Mutating a minibinder against gammaproteobacterial chorismate mutase

Target, chorismate mutase: MLSPNECRNLQDVREGIDTIDKQIFSLFLQRLEYVYAASQFKPDEASIAAPDRVTAMLDERRRWARKQQANEDFITSLYEHIIYTYIKEQTEFWRKKNNKTA

Starting binder: SPEREAERGRAERMLGTAERFQERYRRDARARGGENPELDRSMERQAENWEEQARRRLAELARQ

Co-folded model of the target and the binder:
């Protein structure tokens, strides 16, 4: 994989993005496994979202972006979507585990 | 006080996130046509509980 500055054409760039996306995909799956593991410690559906935890995560991700001089709104919006989709996955998993779905 | 302002800021961010999640859940439910209505209701209840917690916190801070 060429570094961004070494790319000579759009194909080089697309190959770099595809290589990075494979790593991101693997990490998304790993993150999901921890989210599923957390479900065993949730006594009810109301506890899954964990608002204090989500707020802390988004605050921390904004701080990470700030330290790297990255676009804070871009980064926090992205993590907000990640968290949103993962809560939905966790809720569905928890419900199956606890026999709540017909 | 700085602590009170920081705490209010966190509660306001919590409320904002809850409102955005409710909007996303409503959009997803409409797009799916009630494909999994029990999951949709669960997600809506979670966002409602989140919003309520944030509003209670802001009300408590307003009385200090």
């Amino acid at each position: 994989m060429l570094s961004p500055n070494e790319c000579r054409n759009l194909q080089d760039v697309r190959e770099g993005i595809d290589t990075i996306d494979k790593q991101i995909f693997s990490l998304f799956l790993q993150r999901l496994e921890y989210v599923y593991a957390a479900s065993q410690f949730k006594p009810d559906e109301a506890s899954i979202a964990a608002p204090d935890r989500v707020t802390a995560m988004l605050d921390e991700r904004r701080r990470w972006a700030r330290k790297q001089q990255a676009n804070e709104d871009f980064i926090t919006s992205l993590y907000e979507h990640i968290i949103y989709t993962y809560i939905k996955e966790q809720t569905e998993f928890w419900r199956k585990k606890n026999n709540k779905t017909a | 006080s700085p602590e009170r302002e920081a705490e209010r800021g966190r509660a306001e961010r919590m409320l904002g996130t809850a409102e955005r999640f409710q909007e996303r859940y409503r959009r997803d439910a409409r797009a799916r046509g009630g494909e999994n209505p029990e999951l949709d209701r669960s997600m809506e209840r979670q966002a409602e509980n989140w919003e309520e917690q944030a509003r209670r916190r802001l009300a408590e801070l307003a009385r200090q």

Every structure and binding outcome described here came from computation, and none was measured experimentally.

Trial 1. D28N/M43Q reduced predicted target engagement relative to the starting design. Asp28, on the binder's first helix, had hydrogen-bonded to target Tyr84 and formed a salt bridge with target Lys88. Met43, on its second helix, had rested against target Ile87 and Lys88. The variant could not be placed reliably, perhaps because it gave up both a charge pair and a nonpolar contact. The start remained the working design.

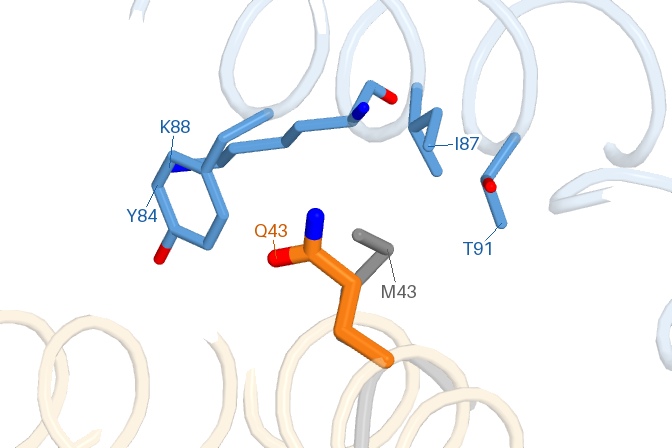
M43Q near target Tyr84, Ile87, Lys88 and Thr91, with the old side chain gray, the new one orange and target residues blue. These views use one predicted model apiece and draw its polar contacts as dashes; the text follows the consensus of the predictions, so the two can differ.

Trial 2. With D28V/Q46L, expected affinity fell sharply. Binder Gln46 had lain against target Ala49, hydrogen-bonding to its backbone and to target Thr91. A leucine side chain can make neither bond, and valine cannot replace the polar contacts of binder Asp28. No convincing binding mode emerged, and either loss could have been responsible.

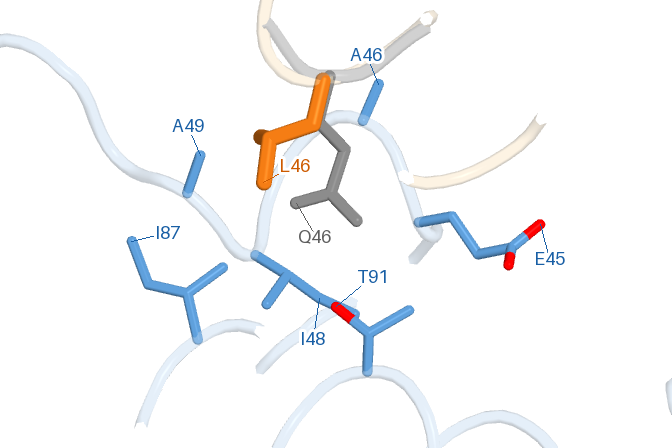
Q46L, overlaid on the earlier design's pose, with target Glu45, Ile48, Ala49 and Thr91.

Trial 3. After M14I/R20K, the binder was predicted to bind more loosely. On its first helix, Met14 had covered target Pro51 and Asp52, whereas the branched isoleucine touched Pro51 and Thr55. Binder Lys20 kept the arginine's salt bridge to target Glu80 but not its packing, and binder Thr17 and Phe21 also stopped packing there. Preserving the charge was apparently not enough to hold this patch together.

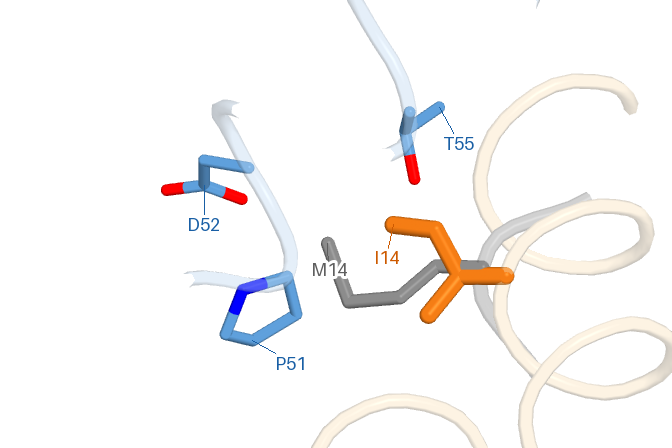
M14I beside target Pro51, Asp52 and Thr55.

Trial 4. When the binder took D28E/Q53L/R55E, the complex was predicted to form about as readily as before. Binder Glu28 retained the bonds to target Tyr84 and Lys88, and its longer side chain also packed on the tyrosine. On the second helix, Leu53 settled against target Pro51, which the glutamine had only grazed. Binder position 55 had no persistent contact either way. The added packing brought no clear gain, and the mutations were not kept.

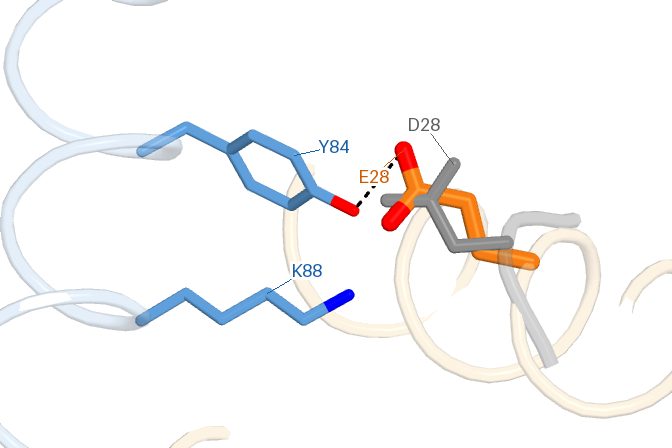
D28E with target Tyr84 and Lys88.

Trial 5. The computed effect of F21L/R24K/D28F was weaker engagement. Binder Phe21 had spread across target Glu80, Ile83 and Tyr84, and binder Arg24 had also leaned on Tyr84. Both replacements offered less flat surface, while phenylalanine at 28 removed the charge facing target Lys88. With no dependable placement for the variant, these possible costs could not be separated.

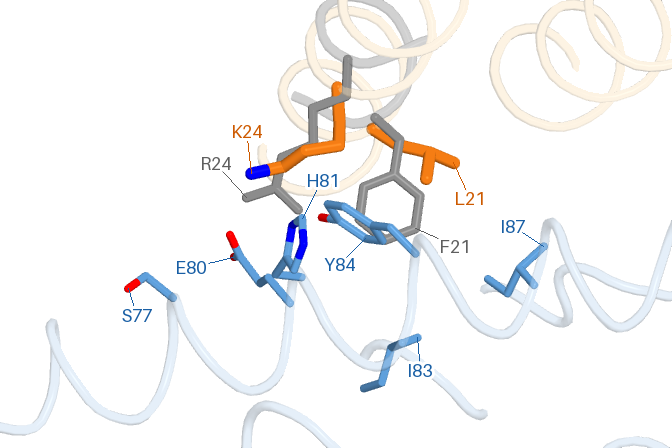
R24K and F21L near target Glu80, Ile83, Tyr84 and Ile87.

Trial 6. With D28E/L39F/Q53L, predicted affinity rose. Binder Glu28 and Leu53 made the same contacts as in trial 4. Phe39, early in the second helix, kept the leucine's packing on target Lys88, Thr91 and Glu92 and also reached target Ala102. Binder Tyr25 gained contact with Lys88, and binder Arg32 no longer sat close to that like charge. The larger ring seemed the likeliest source of the gain, although trial 4 also differed in carrying R55E. This variant became the working design.

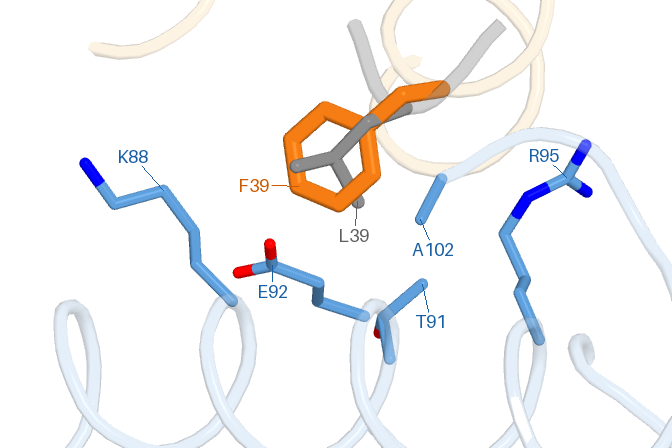
L39F among target Lys88, Thr91, Glu92, Arg95 and Ala102.

Trial 7. After R13Q/E38K, modelled binding was looser. Binder Arg13 had paired with target Asp59, which the neutral glutamine hardly reached. Binder Glu38 had paired with target Arg95 and both hydrogen-bonded to and packed on target Thr101. Lysine merely brushed Arg95, now a like charge. Losing salt bridges on both helices plausibly explained the decline.

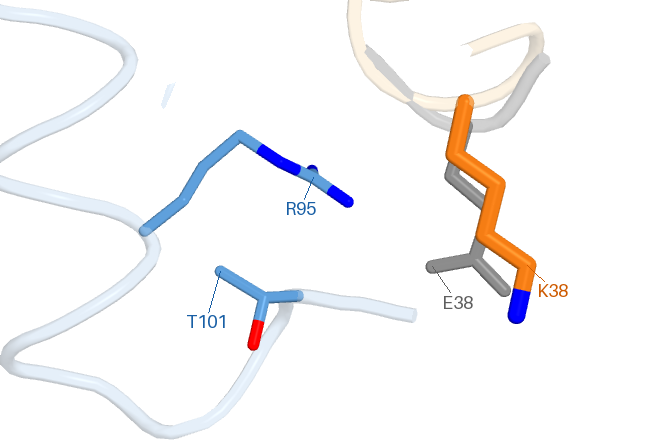
E38K with target Arg95 and Thr101.

Trial 8. On taking R13N/Y25W/E28Q, the binder was expected to form the complex far less readily. Its Tyr25 had packed on target Tyr84 and Lys88, with a backbone hydrogen bond to Tyr84, and tryptophan may have been too bulky there. The other mutations removed the charges that paired with target Asp59 and Lys88. The variant found no credible position on the target, so the cause remained uncertain.

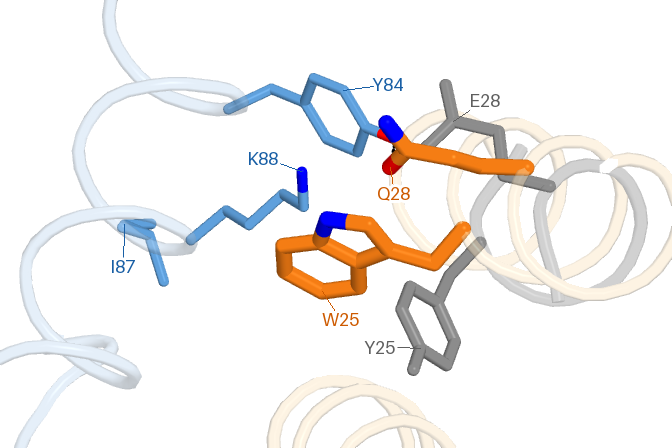
Y25W and E28Q near target Tyr84, Ile87 and Lys88.

Trial 9. M14H/S42I/Q46R greatly reduced predicted engagement. Binder Ser42 had hydrogen-bonded to target Glu45, while binder Gln46 packed on Glu45 and bonded to target Thr91 and the Ala49 backbone. Isoleucine removed the hydroxyl, and arginine may have been too long for the glutamine's place. Histidine also put a polar ring where binder Met14 had met target Pro51. No reliable complex was available to test these explanations.

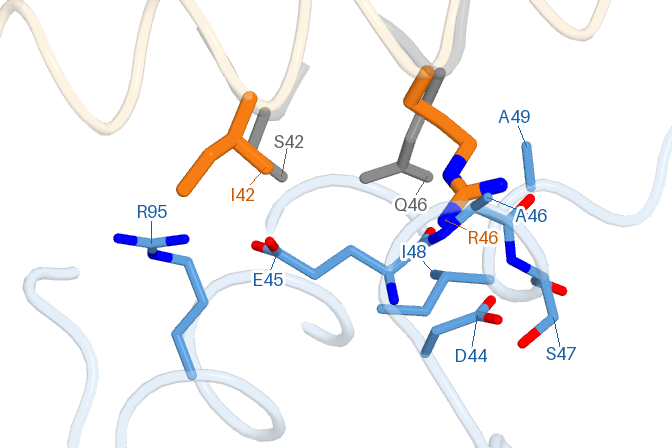
Q46R and S42I, overlaid on the earlier design's pose, near target Glu45, Ile48, Ala49 and Arg95.

Trial 10. With R20S/E28Y, computed affinity dropped steeply, and the binder's placement became uncertain. Serine was short and uncharged where binder Arg20 had bridged to target Glu80, and tyrosine could not pair with target Lys88 as binder Glu28 had. Every variant with a neutral residue at 28 had now lost a well-defined binding mode. That suggested a need for the acid, although other mutations always accompanied its removal.

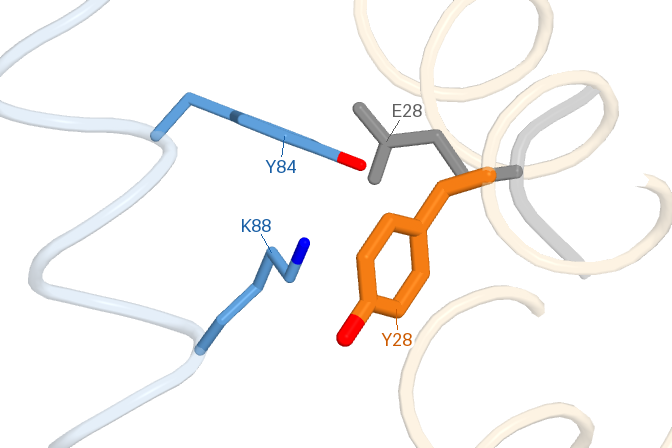
E28Y beside target Tyr84 and Lys88.

Trial 11. After F21M/N36D, the binder was predicted to hold the target less tightly. In the working design, Phe21 spanned target Glu80, Ile83, Tyr84 and Ile87, but methionine retained only Tyr84. Asn36, in the binder's connecting loop, had hydrogen-bonded to the backbone of target Ala102. Aspartate, which lacks the amide donor, made no lasting contact. A new hydrogen bond from binder Thr17 to Glu80 apparently did not offset these losses.

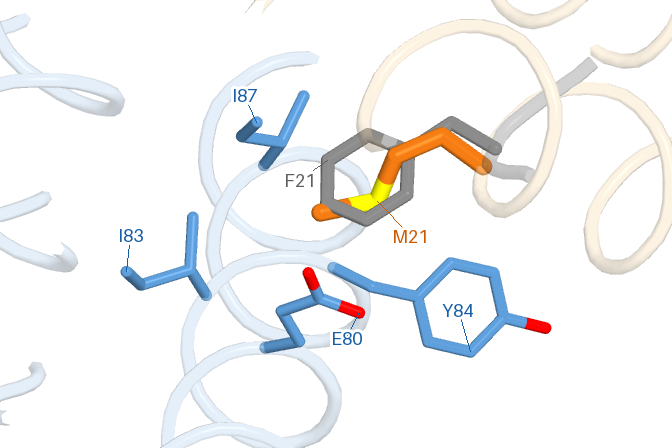
F21M with target Glu80, Ile83, Tyr84 and Ile87.

Trial 12. Once the binder carried M14I/Y25Q, the complex was expected to form less readily. Binder Ile14 touched only target Thr55, having left Pro51 and Asp52. Binder Gln25 scarcely met target Tyr84, whereas the tyrosine had packed on both Tyr84 and Lys88. Binder Phe21 also lost contact with target Glu80 and Ile83, so thinner packing along the first helix was the probable cost.

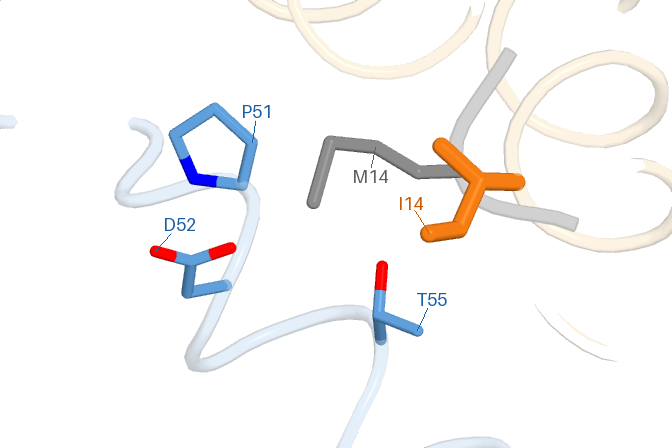
M14I near target Pro51, Asp52 and Thr55.

Trial 13. The predicted effect of R13E/M14I was a large loss of engagement. Charge reversal at binder position 13 abolished the salt bridge to target Asp59, leaving the glutamate just skimming target Thr55. Binder Ile14 contacted target Pro51 and Thr55 but again missed Asp52, and binder Leu53 came off Pro51. Repulsion from Asp59 may have made this setback larger than the others involving M14I.

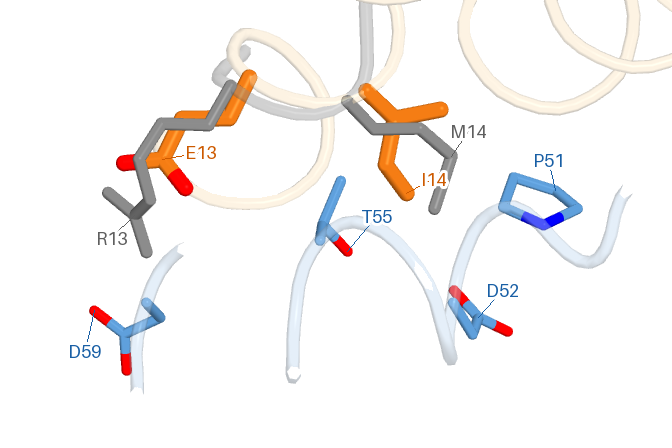
M14I and R13E with target Pro51, Asp52, Thr55 and Asp59.

Trial 14. With M14F/L53K/R57G, expected affinity decreased markedly. All three binder positions had faced the same part of the target: Met14 and Leu53 packed on Pro51, and Arg57 formed a salt bridge with Asp52. The mutations brought a rigid ring and a charge to the proline, removed the bridge, and put a flexible glycine into the second helix. Any of these might explain why no trustworthy complex emerged.

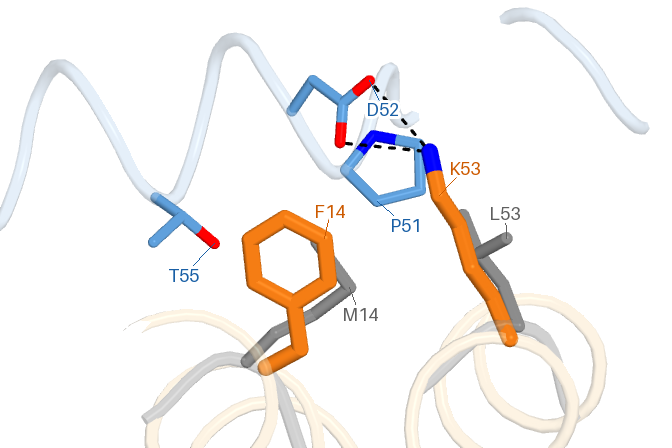
M14F and L53K near target Pro51, Asp52 and Thr55.

Trial 15. After N36Q/W50M, the binder was predicted to bind more tightly. Its Gln36 packed on target Ala102 in place of the asparagine's hydrogen bond. Met50, on the second helix, kept the tryptophan's contacts with target Pro51 and Val54 but gave up Ala49, against which binder Gln46 now packed. A slimmer, flexible side chain may have let the helix seat better, though the contacts did not clearly explain the gain. Both mutations entered the working design.

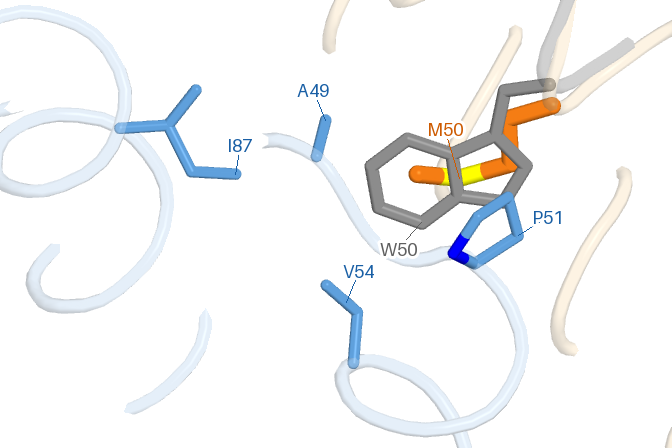
W50M with target Ala49, Pro51, Val54 and Ile87.

Trial 16. When the binder acquired Y25H/A47F, the modelled complex formed more readily. Ala47, on its second helix, had made no steady contact, but phenylalanine reached target Tyr84 and Ile87. Binder His25 stayed against Tyr84 and made a backbone hydrogen bond to it, while losing the packing on target Lys88. Binder Phe21 regained target Ile83, which it had lost in the previous trial. Fuller coverage of this nonpolar patch was a plausible reason, although neither mutation was tested alone. Both were carried forward.

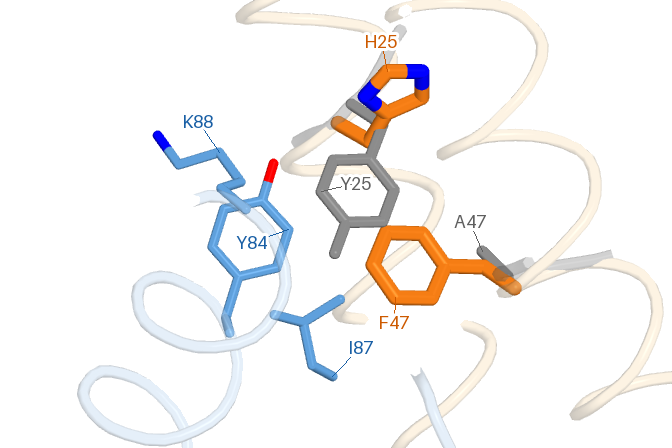
Y25H and A47F beside target Tyr84, Ile87 and Lys88.

Trial 17. M14L/R20Y/F21Y sharply weakened computed engagement. Binder Met14 had by now covered target Pro51, Asp52 and Thr55, a fit that branched leucine might not reproduce. Tyrosine at 20 removed the charge paired with target Glu80, and tyrosine at 21 added a hydroxyl to the ring lying against target Ile83 and Tyr84. The variant had no well-defined placement, leaving these explanations tentative.

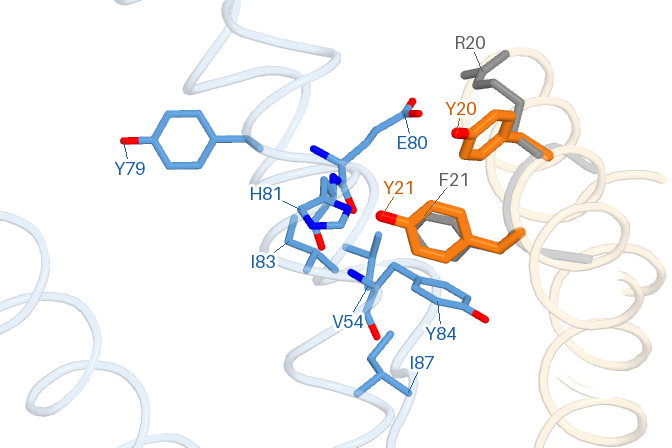
F21Y and R20Y, overlaid on the earlier design's pose, near target Glu80, His81, Ile83 and Tyr84.

Trial 18. With R10W/E38I, predicted affinity fell substantially. Binder Arg10 had only lightly touched target Thr55 and Asp59. Binder Glu38 had packed on target Thr101 and Ala102, with a main-chain hydrogen bond to the latter. Added bulk at the edge of the site, or a branched residue disturbing that backbone pairing, might have been responsible, but no reliable binding mode was found.

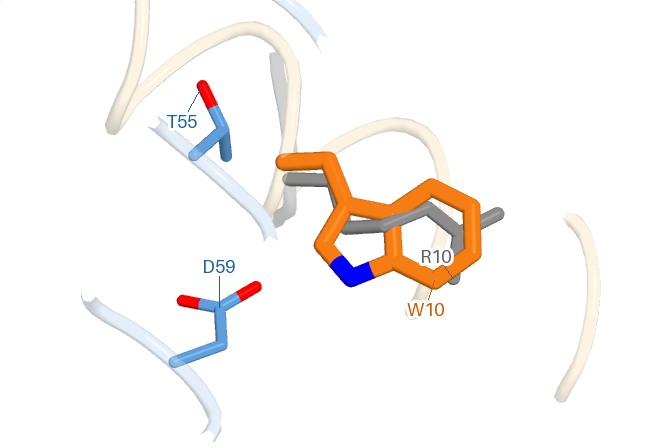
R10W, overlaid on the earlier design's pose, with target Thr55 and Asp59.

The best design was that of trial 16, carrying Y25H/D28E/N36Q/L39F/A47F/W50M/Q53L. Its interface was modelled with confidence, and its predicted binding was far better than that of the start.

Final binder: SPEREAERGRAERMLGTAERFQERHRREARARGGEQPEFDRSMERQFENMEELARRRLAELARQ

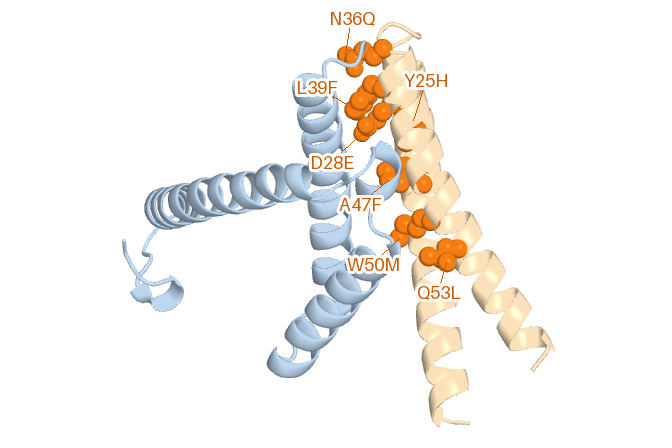
The final complex, with the target pale blue, the binder pale orange and side chains that differ from the start shown as orange spheres.

Overall, the predictions favored broad packing along the target helix bearing Ile83, Tyr84, Ile87, Lys88 and Thr91. The binder supplied it with phenylalanines at 21, 39 and 47, a ring at 25 and methionine at 43. Around target Pro51, they favored flexible or aliphatic side chains, namely binder Met14, Met50 and Leu53.

The favored polar contacts were an acid at binder position 28 for target Tyr84 and Lys88, and arginines at binder positions 13, 20 and 57 for target Asp59, Glu80 and Asp52. Binder Ser42 and Gln46 provided hydrogen bonds to target Glu45, Thr91 and the Ala49 backbone, while binder Gln36 and Glu38 lay against the target's C-terminal end.

The predictions disfavored neutralizing or reversing the paired charges, replacing binder Met14, Phe21 or Gln46 with any of the residues tried, and putting tryptophan or glutamine at 25. Because the mutations always came in groups, these preferences are better supported as a pattern than at any single position.